Mutating a minibinder against a GntR-type helix-turn-helix domain

An arginine in a loop marks one end of this binding site, on a bacterial HTH gntR-type domain-containing protein. Beside it lie a glycine-rich turn and short strands, and farther along, a helical surface that mixes nonpolar and charged side chains.

Target: MNFKESRPIYLQIADRIMDEIMQHAYSEGGRIPSVREYAATVEVNANTVVRSFDWLQQQEIIFNRRGIGYFVSEGACGTISRLRRREFEEEELPEMFRKMQMLGITADDIDHLYKQFIDTGK

Starting binder: MSEEELLADKKAAVKELKEEGGALYREAIASGDEEKAAIIADNYTDLIMQEKFKYEQKLERHRAAQ

Structure prediction before any mutation:
């Protein structure tokens, strides 16, 4: 049985901000909204957004310039990509592999299906 | 670290931010730059919220270790 819990709200907010950076709504080196501005926009408690910003700062995706605001770090897109790949490989792939074992799906099957997906997803 | 020390550290950090932000704010007002003053106030409000959040996390961890 899979007992996964919902992703915490502060990480969902962090994910949204990372999406906005990857989509270039916020450019590397560019300014992002304040905690209070972002909280008002997404209609979430400012303390939750503080937690999201703190997490993003720990990942070096954003930083604060005192008296000016929060900014997207140089190289943030690369950092986000590596972080998301690591999370995919450590969390989603193992779950997928367990399902493959239960269904009798082999590595050769996945190789074929992936190549087919790439060919038809053009 | 005691809870008293954690609280003292938080109070000192918040006090420093209020003093620093206040000085920059007054400078901007004195130069007639109301937009800059608003940005300073908003940014230091966020920084103070972050210090309070950091304190709450440290306190929670300290109490869990008791």
């Amino acid at each position: 049985m899979n007992f996964k819990e919902s992703r915490p709200i502060y990480l969902q907010i962090a994910d949204r901000i990372m999406d906005e950076i990857m989509q270039h709504a916020y450019s590397e080196g560019g300014r992002i909204p304040s905690v209070r501005e972002y909280a008002a926009t997404v209609e979430v408690n400012a303390n939750t957004v503080v937690r999201s910003f703190d997490w993003l700062q720990q990942q070096e995706i954003i930083f604060n310039r005192r008296g000016i605001g929060y900014f997207v770090s140089e190289g943030a897109c690369g950092t986000i990509s590596r972080l998301r790949r690591r999370e995919f490989e450590e969390e989603e792939l193992p779950e997928m592999f367990r399902k493959m074992q239960m269904l009798g799906i082999t590595a050769d099957d996945i190789d074929h299906l992936y190549k087919q997906f790439i060919d038809t997803g053009k | 670290m005691s809870e008293e020390e954690l609280l003292a550290d938080k109070k000192a950090a918040v006090k420093e931010l209020k003093e620093e932000g206040g000085a920059l704010y007054r400078e901007a007002i004195a130069s007639g730059d109301e937009e800059k003053a608003a940005i300073i106030a908003d940014n230091y409000t966020d920084l103070i919220m972050q210090e309070k959040f950091k304190y709450e996390q440290k306190l929670e961890r300290h109490r869990a270790a008791q």

The 66-residue binder lays its second helix across this site, while its first helix reaches the loop arginine, the target's Arg66. All structures and outcomes here are computed predictions, judged at the interface, and none is measured. Each mutant is built on the running best and compared with it.

1. The first mutant has glutamate in place of Asp9, a residue of the binder's first helix with no steady target contact. The mutation is predicted to be neutral, and the starting design remains the running best. Glu9 finds no partner either, as might be expected when one acid replaces another away from the interface.

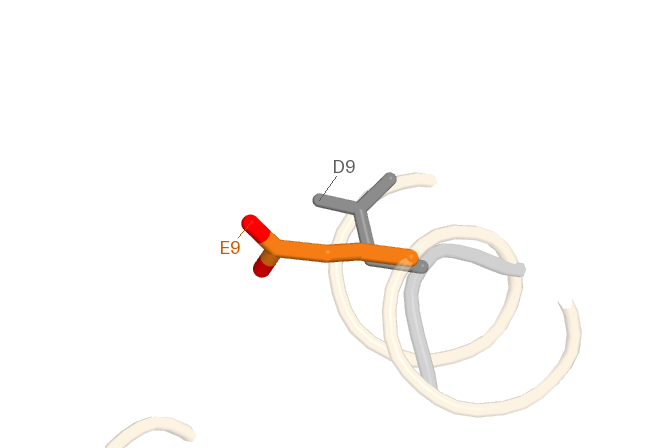
Glutamate (orange) in place of Asp9 (gray), with no target residue near enough to draw; target residues are blue in the other close-ups. In every panel, a dashed line is a polar contact in that particular model; the description keeps to bonds found in a majority of the models.

2. Glutamine goes in place of Met49, which lies on the second helix against the target's Val35 and Val50. This mutant is inferior by the score and is set aside. Gln49 keeps only Val50; elsewhere, the binder's Gln50 gains contact with target Asp54 and its Thr45 leaves target Arg36. A polar amide probably suits the valines less well than methionine does.

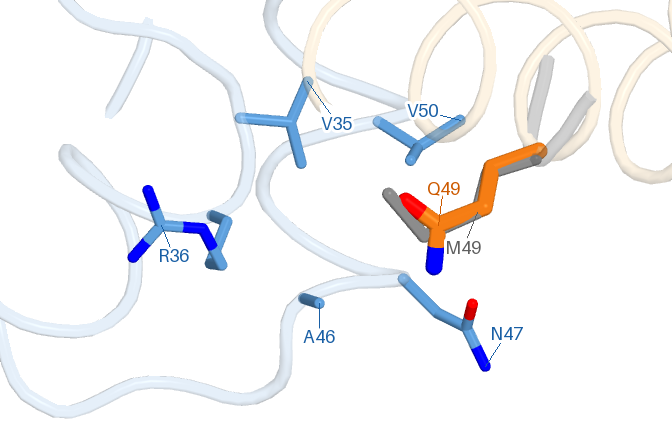
Glutamine in place of Met49, with target Val35, Ala46 and Val50.

3. Tryptophan in place of Asp46 is paired with tyrosine in place of the binder's Gln57. Asp46 hydrogen-bonds to the backbone of target Val35 and rests against Val35 and Tyr70, whereas Gln57 only grazes target Asp54. The pair is predicted to be severely damaging and is discarded. No reliable binding mode emerges. Losing a short backbone-binding acid to a large ring is a plausible cause, although the tyrosine may contribute.

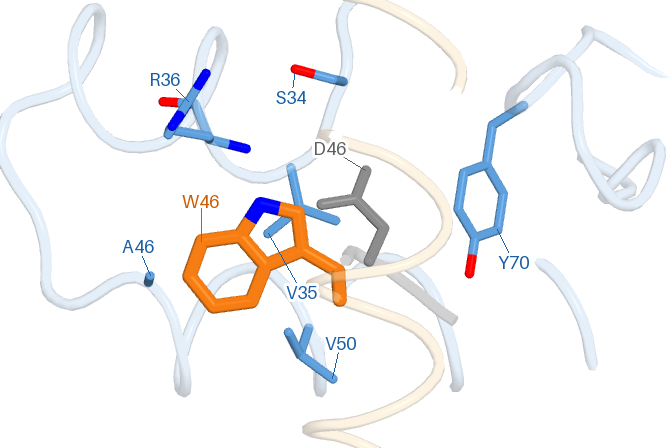
Tryptophan in place of Asp46, with target Ser34, Val35, Arg36 and Tyr70.

4. Next comes leucine in place of Asn43, a second-helix residue that hydrogen-bonds to target Asn64 and the Gly67 backbone while touching Gly67 and Ile68. The mutation is predicted to destabilize the complex greatly, so Asn43 stays. The binder can no longer be placed with confidence. Leucine is similar in size, which suggests that the turn needs the hydrogen bonds that its hydrocarbon side chain cannot make.

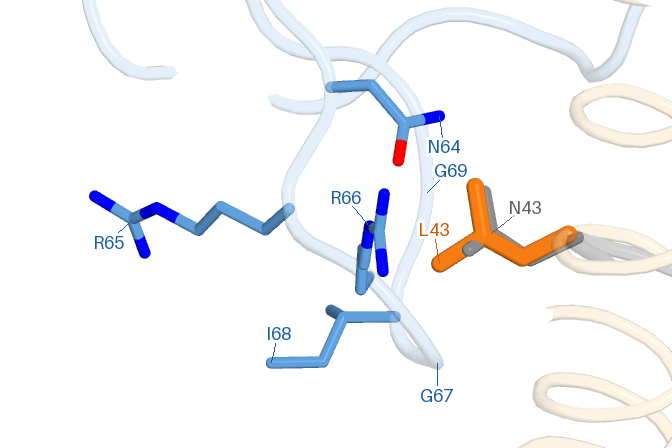
Leucine in place of Asn43, overlaid on the earlier design's pose, with target Asn64 through Gly69.

5. This mutant has histidine in place of Asp42 and valine in place of Thr45. Asp42 hydrogen-bonds to target Ser34 but lies near the like-charged Glu37, and Thr45 leans on target Arg36. By the score the result is far inferior, and neither mutation is kept. His42 hydrogen-bonds to Arg36, while Val45 has no lasting contact. Any relief of charge repulsion is apparently outweighed, though the cost cannot be assigned to one position.

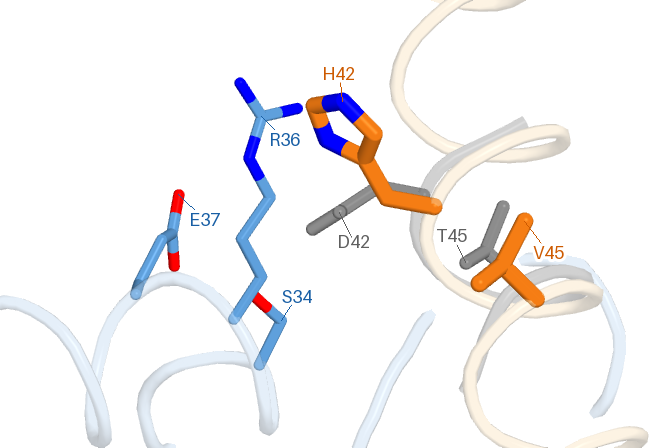
Histidine in place of Asp42 and valine in place of Thr45, with target Ser34, Arg36 and Glu37.

6. Farther along the second helix, asparagine goes in place of Gln50 and glutamine in place of Lys54. Gln50 hydrogen-bonds to the target's Gln57 and Tyr70, and Lys54 just brushes the target's Asp54. The combination is predicted to be beneficial and becomes the running best. Gln54 hydrogen-bonds to that aspartate, while Asn50 makes only glancing contacts. The binder's Asn43 gains target Gly69 and its Asp46 gains Ser34, but Asp42 loses its Ser34 bond and Thr45 leaves Arg36. The new hydrogen bond or a small resettling of the helix could explain the gain.

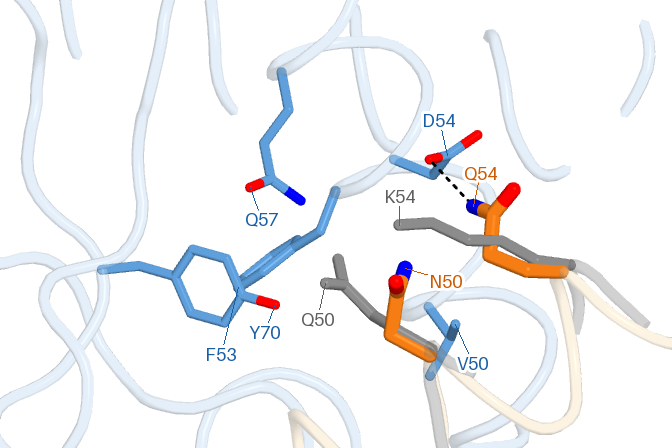
Asparagine in place of Gln50 and glutamine in place of Lys54, with target Val50, Asp54, Gln57 and Tyr70.

7. Glutamate in place of Ile40, which covers target Gly67, accompanies tyrosine in place of Gln54, the partner of target Asp54. Together they are predicted to be highly deleterious, and both are dropped. The position of the binder becomes uncertain. A charge pressed against the turn may be costly, as may a ring replacing the hydrogen-bonding amide.

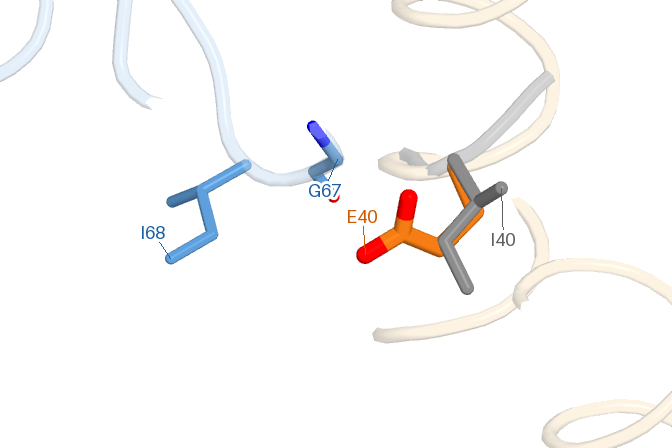
Glutamate in place of Ile40, overlaid on the earlier design's pose, with target Gly67 and Ile68.

8. Here phenylalanine stands in place of Leu17, which skims target Arg66 from the first helix, and glutamate in place of Asp46, which binds the Val35 backbone and touches Ser34 and Tyr70. A large destabilization of the complex is predicted, leaving the running best unchanged. There is no dependable pose to inspect. Glutamate keeps the charge but may be too long for the backbone bond; the phenylalanine could also be responsible.

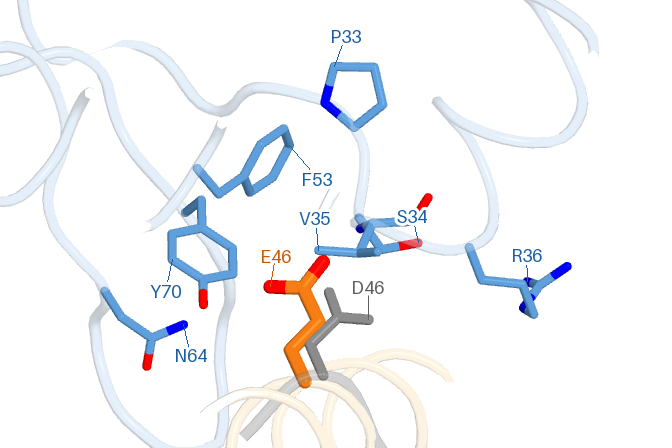
Glutamate in place of Asp46, overlaid on the earlier design's pose, with target Ser34, Val35, Arg36 and Tyr70.

9. The next mutation is methionine in place of Asn50, which scarcely reaches the target's Val50, Asp54 and Gln57. It is predicted to be advantageous and is carried forward. Met50 settles against the target's Val50, Phe53 and Asp54. Its long, flexible, nonpolar side chain seems to fill space that asparagine leaves open.

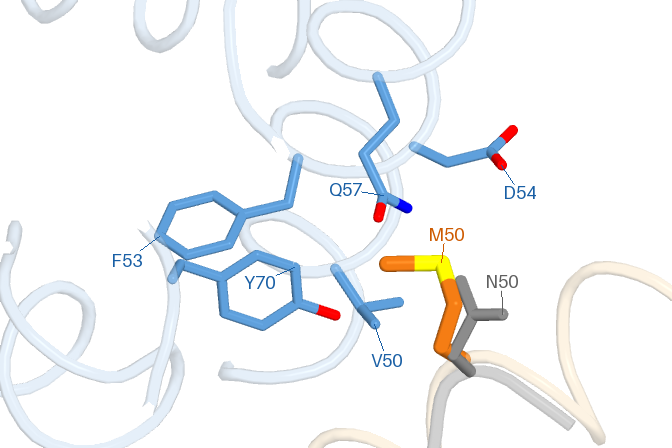
Methionine in place of Asn50, with target Val50, Phe53, Asp54 and Gln57.

10. Alanine goes in place of both Met49 and the binder's Phe53. The methionine now lies on target Ala46 and Val50, and the phenylalanine on target Val50, Arg51 and Asp54. This mutant is greatly inferior by the score and goes no further. Each alanine only grazes Val50, and the binder's Asp46 loses target Ser34. Methyl groups probably leave too much nonpolar surface uncovered, though the two losses cannot be separated.

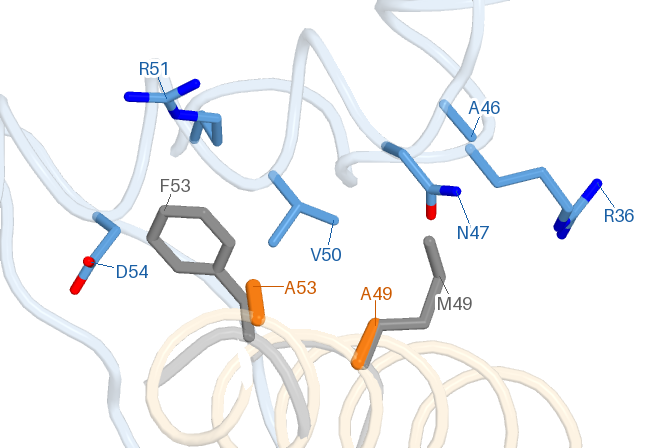
Alanine in place of Met49 and Phe53, with target Ala46, Val50, Arg51 and Asp54.

11. Tyrosine is tried in place of Met50, the residue against target Val50, Phe53 and Asp54. The mutation is predicted to be strongly damaging, and methionine is retained. Tyr50 touches and hydrogen-bonds to Asp54 but misses the two nonpolar residues. Other contacts shift: the binder's Asn43 gains a bond to the Ile68 backbone, Met49 trades Ala46 for Val35, and Ile40 leaves Gly67. The rigid ring likely fits poorly, and extra hydrogen bonds do not compensate.

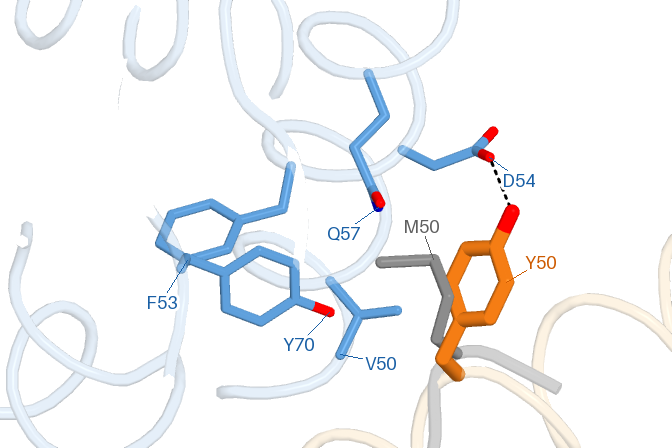
Tyrosine in place of Met50, with target Val50, Phe53 and Asp54.

12. Arginine in place of Lys18, a first-helix residue without steady target contact, comes with aspartate in place of Asn43, which binds the target's Asn64 and Gly67 backbone. The pair is predicted to stabilize the complex, making this the running best. Asp43 keeps all of the asparagine's contacts, Arg18 makes no steady ones, and the binder's Asp46 loses target Tyr70. These contacts do not explain the gain. A carboxylate may accept stronger hydrogen bonds near the target's arginines, but neither mutation is tested alone.

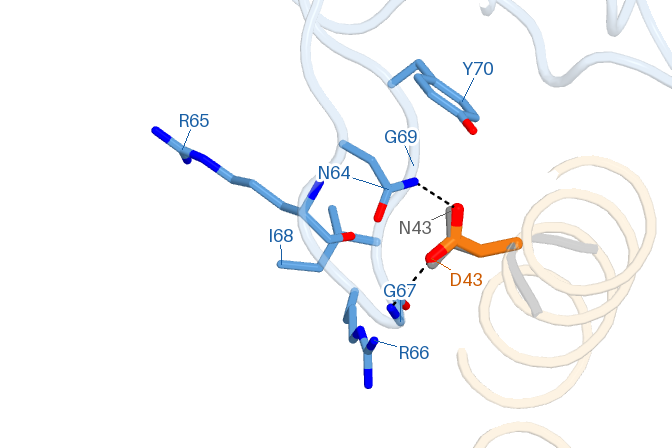
Aspartate in place of Asn43, with target Asn64 through Tyr70.

13. This mutant carries tyrosine in place of Glu20, the first helix's salt-bridge partner for target Arg66, and threonine in place of Ile40, which rests on target Gly67. The prediction is strongly deleterious, so both are rejected. No well-defined complex results. Losing the charge pair, reducing the nonpolar cover on the turn, or both could loosen the hold on this loop.

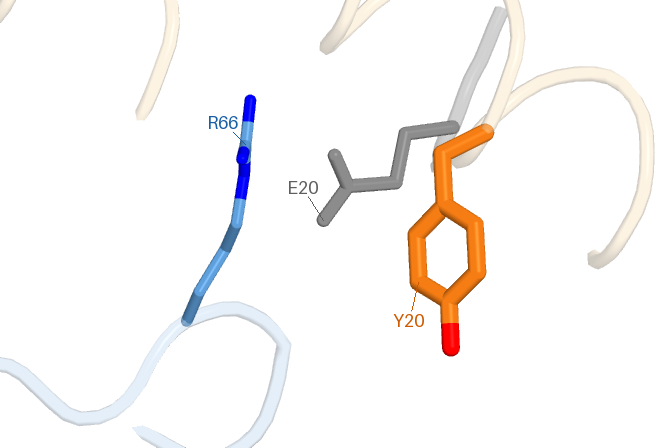
Tyrosine in place of Glu20, with target Arg66.

14. Tyrosine in place of Asp42 joins arginine in place of Met50. In the running best, Asp42 forms a salt bridge with target Arg36, still near Glu37, and Met50 contacts target Val50, Phe53 and Asp54. The mutant is far inferior by the score and is not kept. Tyr42 only brushes Ser34 and Glu37, Arg50 turns to hydrogen-bond with target Gln57, and the binder's Asp46 trades Ser34 for Tyr70. The lost salt bridge and nonpolar packing may both matter.

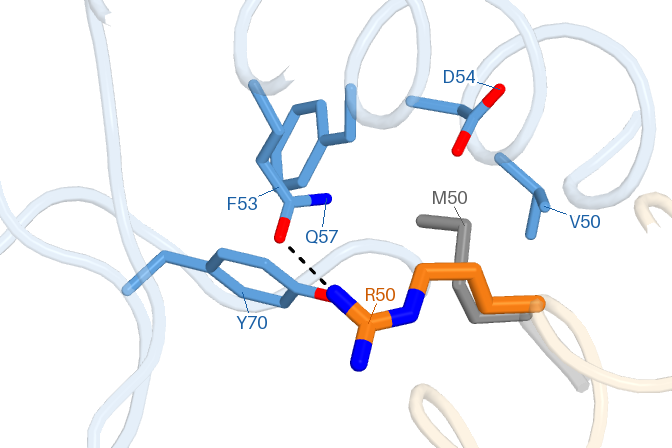
Arginine in place of Met50, with target Val50, Phe53, Asp54 and Gln57.

15. Tryptophan goes in place of Glu20, which pairs with target Arg66, and tyrosine in place of Asp43, which hydrogen-bonds to target Asn64 and Gly67. They are predicted to destabilize the complex severely, and the running best stands. The modelled binder has no convincing placement. Two acids give way to large rings around one loop, so crowding and lost polar contacts are both plausible causes.

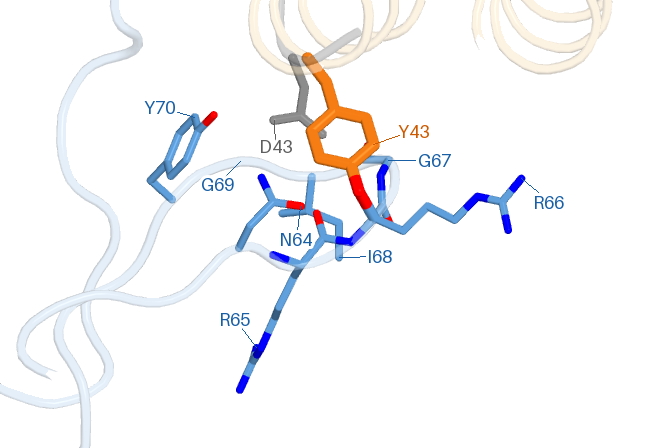
Tyrosine in place of Asp43, with target Asn64 through Tyr70.

16. Lysine is put in place of Asp43, the residue bonded to target Asn64 and nestled against Gly67, Ile68 and Gly69. It is predicted to be very damaging, and aspartate stays. The pose is again unresolved. Lysine is long, positive and unable to accept hydrogen bonds; taken with leucine and tyrosine, it suggests that this spot needs a short acceptor.

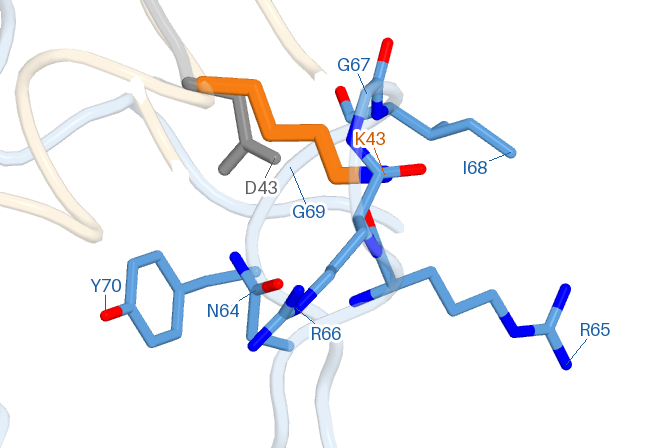
Lysine in place of Asp43, overlaid on the earlier design's pose, with target Asn64 through Tyr70.

The overall best is mutant 12, which has arginine in place of Lys18, aspartate in place of Asn43, methionine in place of Gln50 and glutamine in place of Lys54. It is far superior to the start by the score, and its interface is predicted with confidence.

Final binder: MSEEELLADKKAAVKELREEGGALYREAIASGDEEKAAIIADDYTDLIMMEKFQYEQKLERHRAAQ

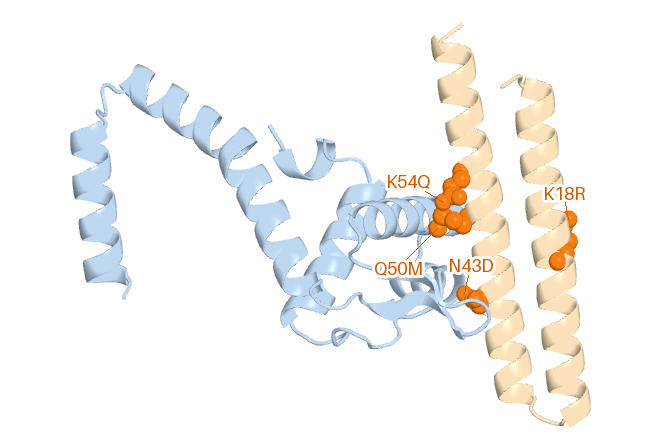
The final complex, with the target pale blue, the binder pale orange and the side chains that differ from the start as orange spheres.

The predictions favor a binder that meets backbone with short polar side chains and the helical patch with nonpolar ones. Single mutations give the clearest support for aspartate or asparagine at binder position 43, facing target Asn64 and Gly67, and for methionines at 49 and 50, around target Val50. With evidence only from paired mutations, they also favor keeping the binder's Asp46 at the Val35 backbone, Glu20 and Asp42 opposite the target's arginines, Ile40 over Gly67, Phe53 on the helical patch and Gln54 beside target Asp54. They disfavor nonpolar, bulky or positive residues at 43, longer residues at 46, polar or tiny ones at 49, and tyrosine or possibly arginine at 50.